Interviewer: What is the target?

Designer: A bacterial protein containing an Ogr/Delta-type zinc finger domain.

Interviewer: The target sequence, possibly just one domain, is: MTQEQGPVCPHCNENLQPFELPDNTGWETGFQLACFNDECPYFVRGWEHMQEKYAVKASYRYRVDPTSGKASPLAVWSTDAIKDRILDANVSADSDDTPDDGSSS

The starting nanobody is: EVQLVESGGGVVQPGGSLRLSCVASRIDVVLLYVAWYRQTPGNQRDWLATINIFGRTRYADSVKGRFTVSRDNAKNTVYLQMNSLRPEDTALYYCRDLNRNYWGQGTLVTVSS

Structure prediction before any mutation:
Amino acid sequence: MTQEQGPVCPHCNENLQPFELPDNTGWETGFQLACFNDECPYFVRGWEHMQEKYAVKASYRYRVDPTSGKASPLAVWSTDAIKDRILDANVSADSDDTPDDGSSS
Amino acid sequence: EVQLVESGGGVVQPGGSLRLSCVASRIDVVLLYVAWYRQTPGNQRDWLATINIFGRTRYADSVKGRFTVSRDNAKNTVYLQMNSLRPEDTALYYCRDLNRNYWGQGTLVTVSS
């Protein structure tokens, strides 16, 4: 009846989070799933990998296309990169109406 | 500030080949999630191909097998190699950074019969 299990990161076992894509990206959906755990071994090792291979200060996160199930890296230039596009769990998972209120203080 | 500049467009006969370049400035190209698009007059931009930070690629079915994306980090450039060109490939071609949603200015490809 209830689907309690969402997709998880194979590297850290945390739930993947949806984040918004720009329009018209060749994916079938307007979002993708990624691991935003800052302690994920894939993300942590990525800093060293990118520095060694490309001499740049960057990393990547585990990303999955929800339609195909295929994984690909999501390049990030800082710990906070792309987090502003995470679809808000309070909005999507929780219908608690906390207003962005221009009418009450 | 990131800038992308496309070049390499031109006029080519059907069955010919052309290589487009997308030169990035002010950022290492390996940090970009680069995609190629094309646009014909009166239509939306069509996605063609994407290359990720590890060099793995995706292609639209309409170009799979004829177009190849590659990257040269030393030249800070992503390429679109277009083979077996057809008149319907005539379009303005763009590169785009999917992470920052930034577009280049476009380069025109004309395949004349």

With both chains numbered sequentially, where is the site?

Designer: It spans the target's P22 to W27 loop, helical residues including M50, Y54 and R85, strand residues including Y60, R63 and S72 to A75, and loop residues such as V56, W77 and I82. All structures and binding effects here are computed, not measured.

Interviewer: The starting nanobody is our template, the best design so far. What about N52->I and F54->S in its CDR2, with N99->M in CDR3?

Designer: Predicted binding is reduced. Two amides turn hydrophobic and an aromatic ring goes, but neither template nor variant is placed reliably on the target, so contacts offer no explanation.

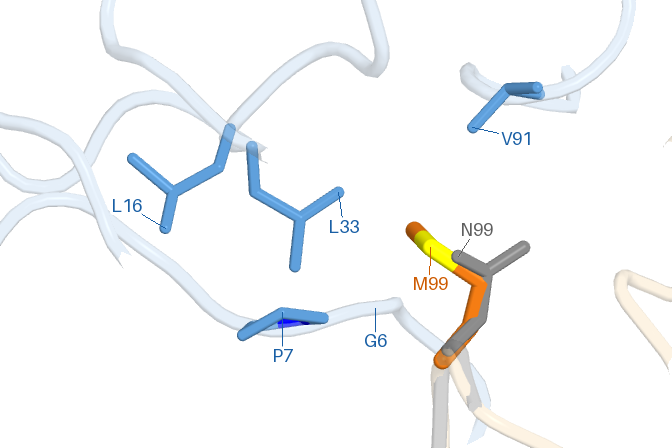
N99->M near target L16, L33 and V91, with the old binder laid onto the new pose, the old side chain gray, the new orange and target residues blue. In every panel, a dashed line is a polar contact in that particular model; the text follows the consensus of the predictions, so the two can differ.

Interviewer: And Y33->K in CDR1, I53->S in CDR2 and L98->M in CDR3?

Designer: That design is predicted to bind worse. It adds positive charge and gives up hydrophobic surface, and its placement stays uncertain.

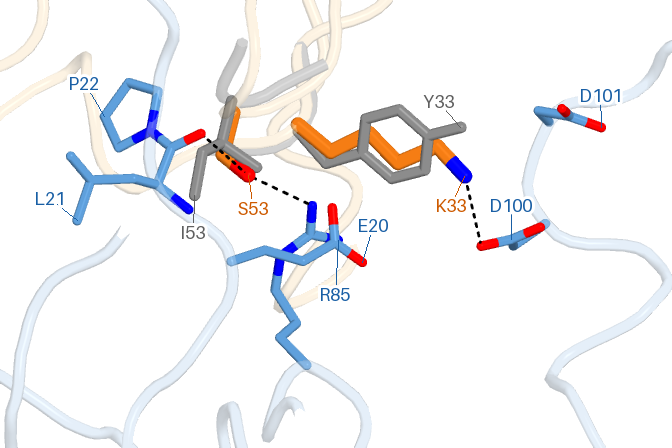
I53->S and Y33->K near target E20, P22 and R85, with the old binder overlaid on the new pose.

Interviewer: What do F54->W and R58->I do in CDR2?

Designer: They are predicted to impair binding. A larger ring and one less charge yield no credible docking.

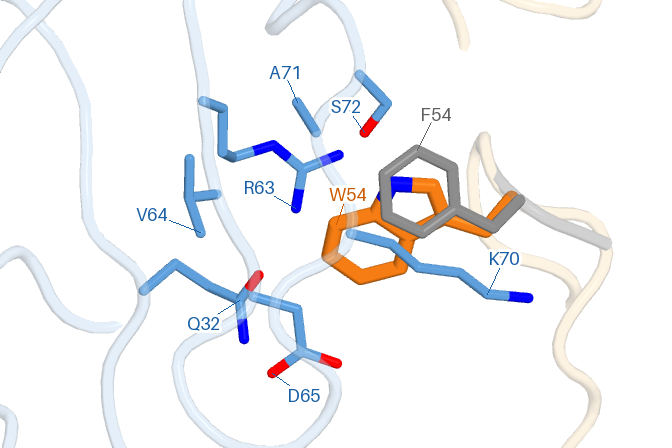
F54->W near target R63, K70 and S72, with the old binder overlaid on the new pose.

Interviewer: How about V30->A and L31->N in CDR1, plus R58->M?

Designer: It comes out behind in the prediction. CDR1 becomes less hydrophobic, with no dependable interface to interpret.

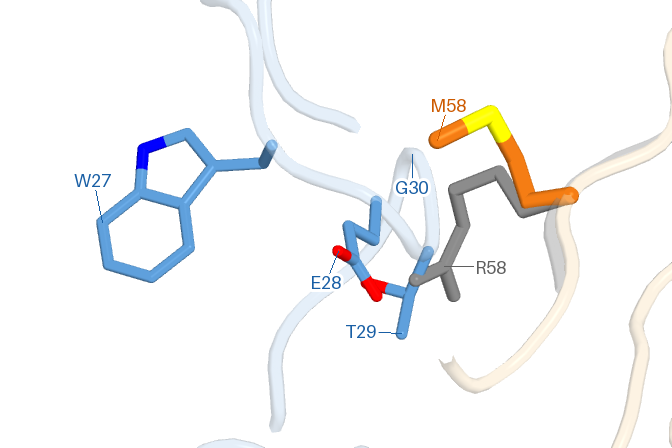
R58->M near target W27, E28 and T29, with the old binder overlaid on the new pose.

Interviewer: And enlarging side chains, with V30->L and I53->W?

Designer: This is expected to be a weaker binder. The extra bulk leaves its position unresolved.

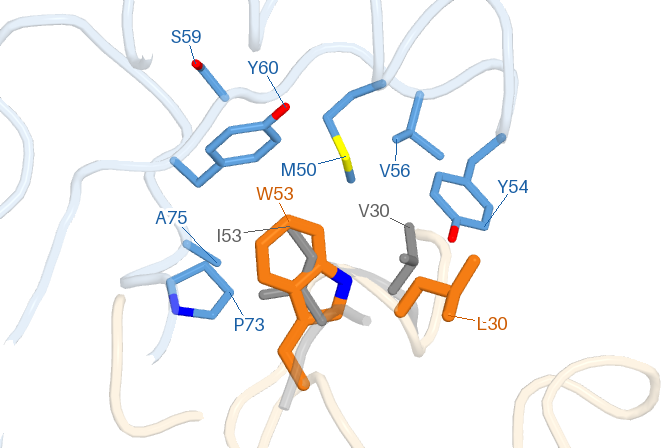
I53->W and V30->L near target M50, Y54 and Y60.

Interviewer: What about Y33->T, I53->M and F54->W?

Designer: Predicted binding is reduced. CDR1 loses a ring while CDR2 gains a bigger one, and the docking remains doubtful.

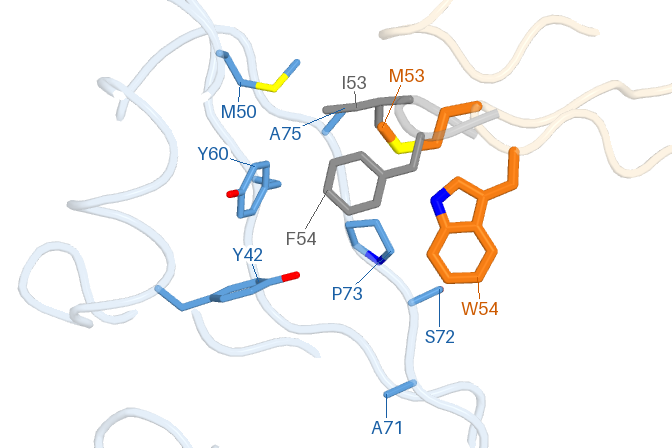
I53->M and F54->W near target Y42, Y60 and P73.

Interviewer: And Y33->G, with L98->M and N101->D in CDR3?

Designer: The design is predicted to bind worse. Glycine removes a side chain and aspartate adds negative charge, but no trustworthy contacts emerge.

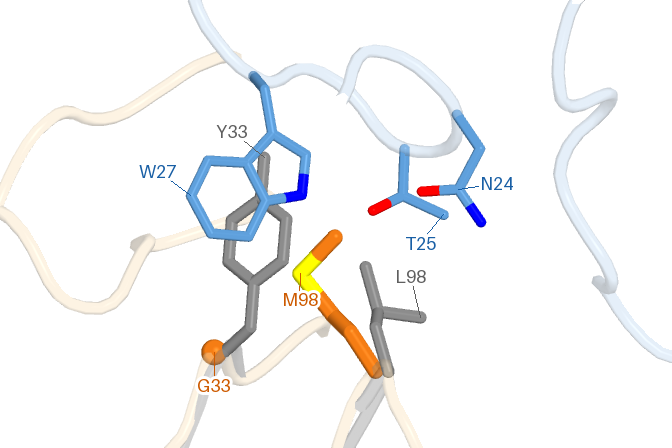
L98->M and Y33->G near target N24, T25 and W27, with the old binder overlaid on the new pose.

Interviewer: What about a mutation in each loop: L31->M, F54->M and R100->S?

Designer: It falls behind in the prediction. With flexible methionines added and an arginine gone, it still has no settled orientation.

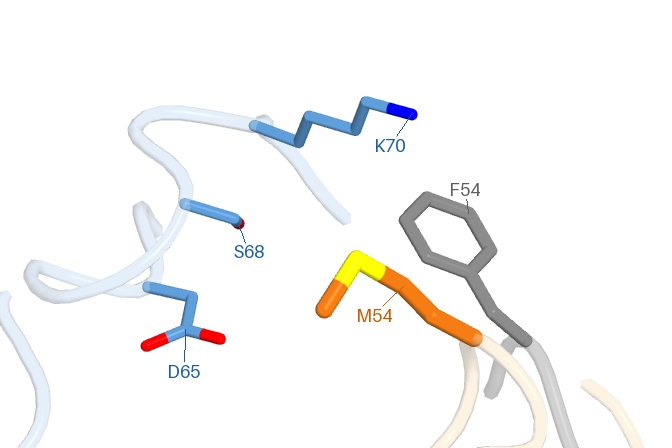
F54->M near target D65, S68 and K70, with the old binder overlaid on the new pose.

Interviewer: And the aromatic set Y33->F, L98->W and N101->F?

Designer: These are predicted to impair binding. Rings can bury plenty of surface, but these find no convincing fit. The starting nanobody remains the template.

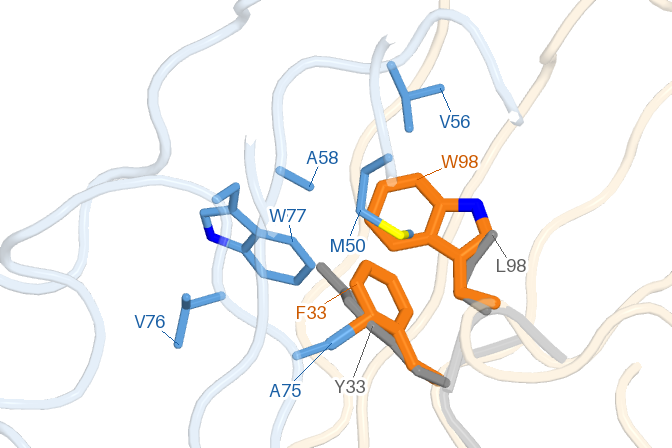
L98->W and Y33->F near target M50, V56 and W77, with the old binder overlaid on the new pose.

Interviewer: What happens with D28->R in CDR1, I53->L and N99->D?

Designer: Predicted binding is greatly improved, and a well-defined complex appears. Binder R28 hydrogen-bonds to the backbone of target Y54 and rests against V56. Binder L53 settles among the target's hydrophobic M50, Y60, P73 and A75. Binder D99 forms a salt bridge with target R63, hydrogen-bonds to W27 and contacts L74. Each suits its surroundings, so none can take sole credit. This becomes the template.

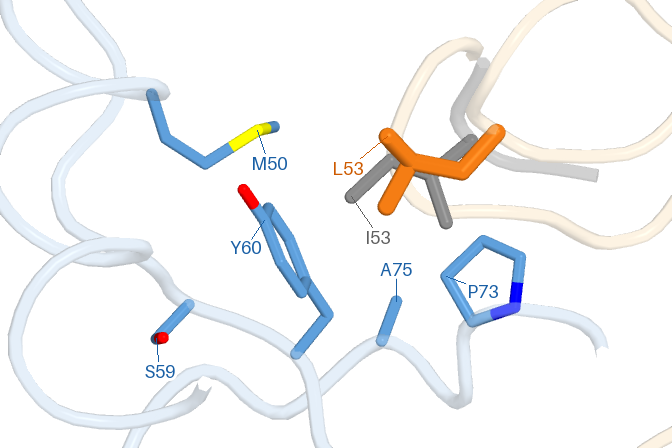
I53->L near target M50, Y60, P73 and A75.

Interviewer: From there, what about L31->I, L53->I and N101->G?

Designer: It is predicted to bind much worse. Binder L31 lay against target V56, A58, A75 and W77, whereas I31 keeps only A58. Binder I53 loses target M50 and A75, and G101 only grazes target P22, which the asparagine pressed against. Elsewhere, binder I27 leaves target W77, binder V30 leaves target M50, and binder R100 loses its hydrogen bond to target A75's backbone. Isoleucine branches closer to the backbone than leucine, which may loosen the fit, though the glycine could matter too.

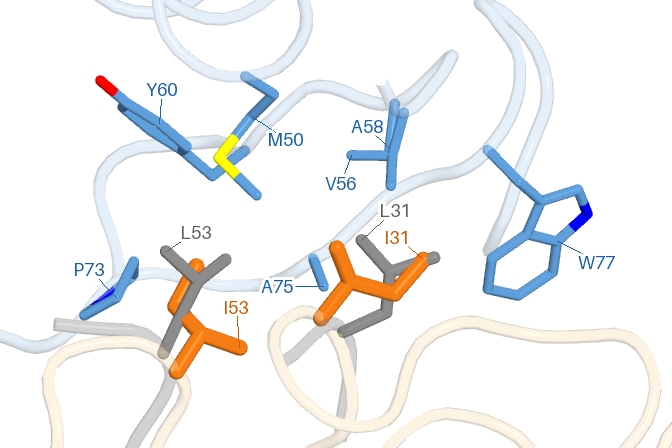
L53->I and L31->I near target M50, V56, Y60 and W77.

Interviewer: And L31->A, Y33->E and L53->I?

Designer: This comes out ahead in the prediction and becomes the template. Binder Y33 lay against target W27 and R63. Now E33 forms the salt bridge with R63, and binder D99 gives it up. The small A31 only brushes target M50, A58 and A75, while binder I53 holds target Y60, P73 and A75 without M50.

The nanobody also shifts. Its I27 and L98 leave target W77 and W27 respectively, while framework Y37 and R45 gain hydrogen bonds to target N24. The relocated salt bridge and new framework contacts plausibly outweigh the losses. L53->I appears in both this design and the previous one, so it doesn't decide the outcome alone.

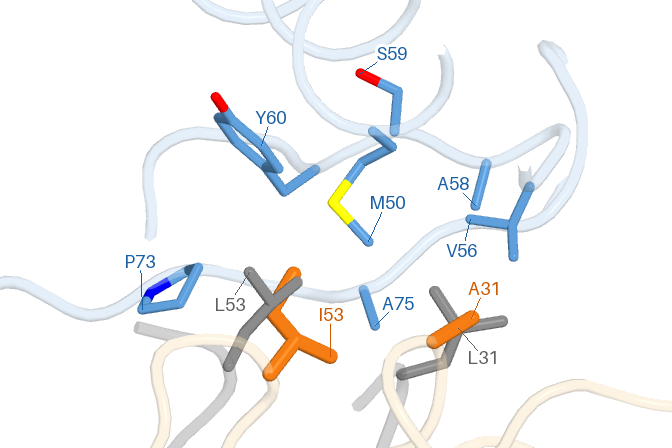
L53->I and L31->A near target M50, A58, Y60 and P73.

Interviewer: What about R56->E in CDR2 with D99->N?

Designer: It is expected to be a stronger binder, and both mutations carry forward. Binder R56 had no consistent contact, and E56 just skims target S72 and P73. Binder N99 keeps the aspartate's contacts with target W77 and I82 and its backbone hydrogen bond to R85, and adds a hydrogen bond to target A75's backbone. An amide can donate a hydrogen bond where a carboxylate cannot, which may help, though the charge reversal at binder position 56 could also contribute.

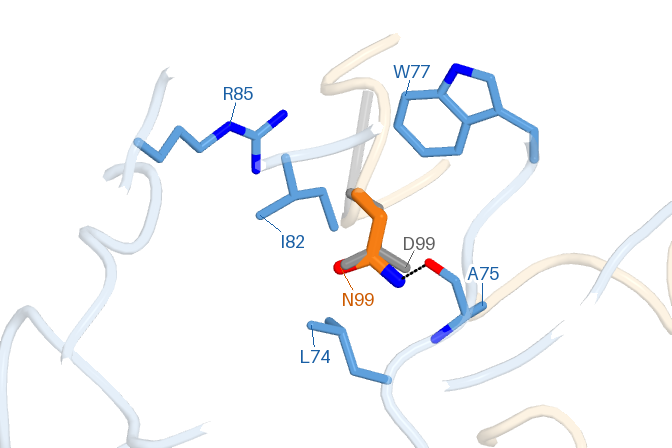
D99->N near target A75, W77, I82 and R85.

Interviewer: And F54->K, N99->T and R100->S?

Designer: Predicted binding is reduced. Binder F54 lay against target Y60 and P73, but lysine keeps only P73. Binder T99 retains just the backbone bond to target R85, and S100 loses the arginine's contact with target W77. Binder R58 also loses its bond to target G26's backbone. The shorter CDR3 side chains probably cannot reach, and lysine seems a poor substitute for a ring.

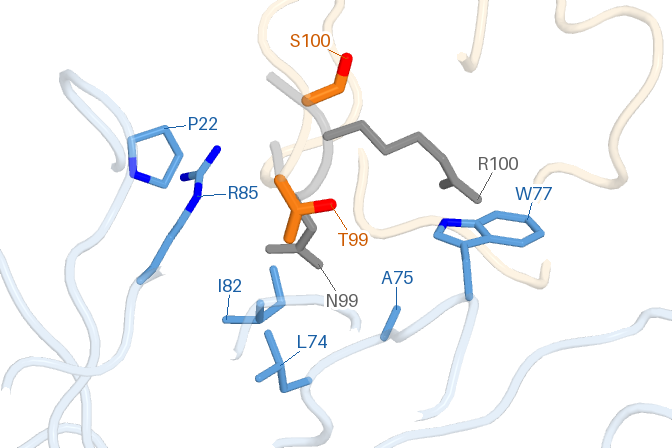
N99->T and R100->S near target A75, W77, I82 and R85.

Interviewer: How do A31->Y, F54->D and N99->L fare?

Designer: They are predicted to impair binding. Binder Y31 sits firmly against target M50, V56, A58 and A75, which alanine only brushed, but binder V30 loses M50. Binder D54 loses target Y60. Binder L99 gains target L74 but gives up I82 and the A75 hydrogen bond. Binder N52 trades packing against target P73 for a bond to its backbone. The tyrosine's added contact apparently fails to offset the losses.

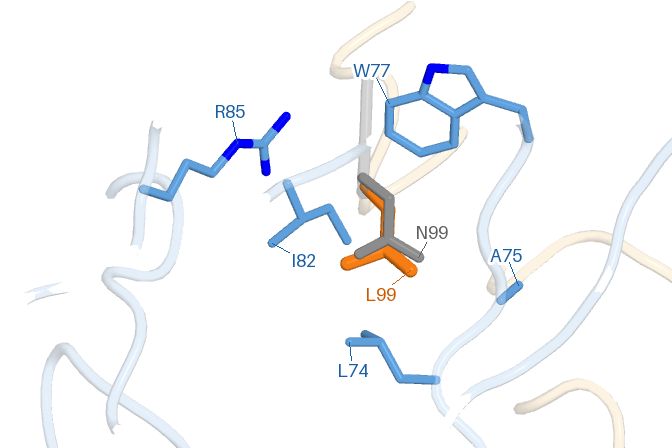
N99->L near target L74, A75, W77 and I82.

Interviewer: What about E33->R, F54->M and R58->Y?

Designer: That is expected to be a far weaker binder, and it can no longer be placed reliably. The mutations remove the acid paired with target R63, the ring against target Y60 and P73, and an arginine that bonded to the target's T25 and G26 backbone and lay against W27. Binder R33 might repel target R63, but the effects can't be separated.

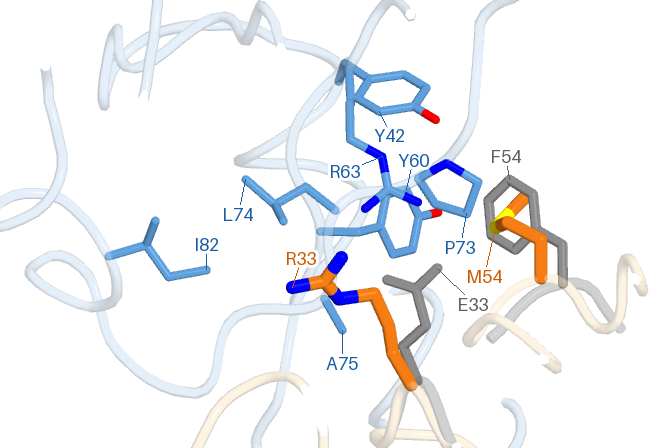
F54->M and E33->R near target Y60, R63 and P73, with the variant overlaid on the earlier design's pose.

Interviewer: And R28->P with N99->Q?

Designer: Predicted binding is essentially unchanged, so the template stays. Binder P28 contacts target V56, as the arginine does. Binder Q99 loses the hydrogen bond to target A75 but keeps W77, I82 and R85 and adds L74. That bond therefore looks dispensable when the surrounding packing holds.

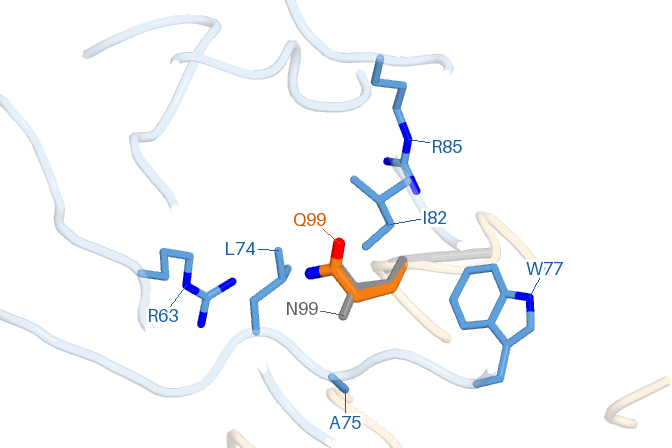
N99->Q near target L74, A75, W77 and I82.

Interviewer: What about R28->P with E33->Q and F54->L?

Designer: It comes out far behind in the prediction. Binder P28 still meets target V56, and binder L54 still meets target Y60 and P73. Binder V30 and I53 even gain target V56 and M50 respectively. But neutral Q33 loses the salt bridge and hardly reaches target R63. Since the proline was tolerated in the previous design, the lost charge is the likeliest cause, though the lost ring may contribute.

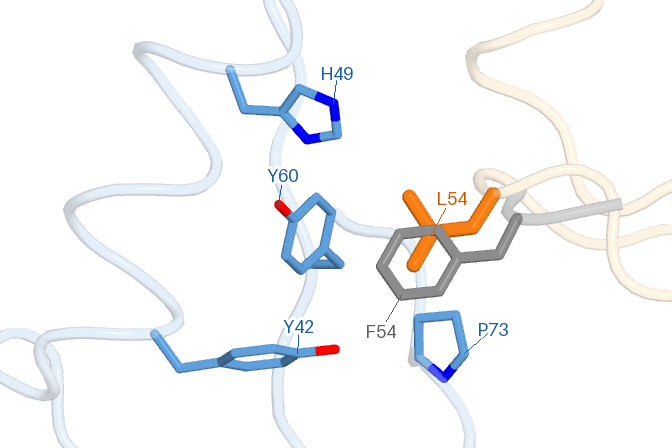
F54->L near target Y42, H49, Y60 and P73.

Interviewer: Which design is best overall?

Designer: The template that gained R56->E and D99->N: EVQLVESGGGVVQPGGSLRLSCVASRIRVVALEVAWYRQTPGNQRDWLATINIFGETRYADSVKGRFTVSRDNAKNTVYLQMNSLRPEDTALYYCRDLNRNYWGQGTLVTVSS

It is predicted to bind far better than the start, with a confidently modelled interface. Positions 53 and 99 have returned to their original residues, leaving D28->R, L31->A, Y33->E and R56->E.

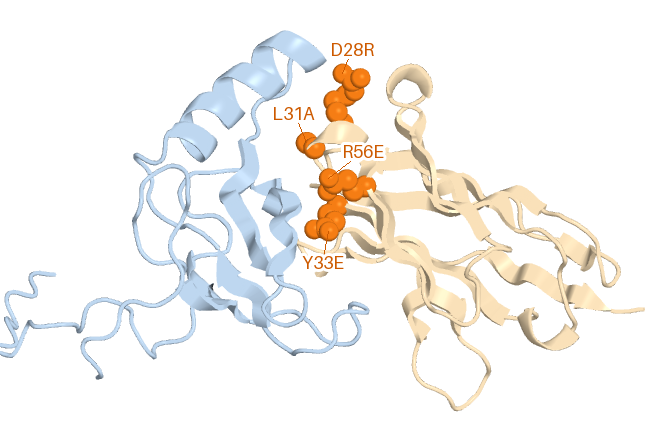
The whole final complex, with the target pale blue, the binder pale orange and side chains that differ from the start as orange spheres.

Interviewer: So what does this target want from a binder?

Designer: The predictions favor an acid facing target R63, best supplied here by binder E33. They favor hydrophobic cover for the target's M50, Y54, Y60, P73 and A75, from binder V30, I53 and F54, with a small residue at binder position 31. Arginine or proline at binder position 28 can meet target V56. Binder position 99 suits an amide, asparagine or glutamine, reaching target W77 and I82, with binder R100 also against W77. The target's D23 to G26 loop takes hydrogen bonds from binder Y37, R45, R58 and R96, with binder W47 alongside.

On that interface, the predictions argue against neutralizing or reversing binder E33, replacing F54 or R58, or shortening the side chains at 99 and 100. Those warnings all come from combined mutations, so each individual contribution remains an inference.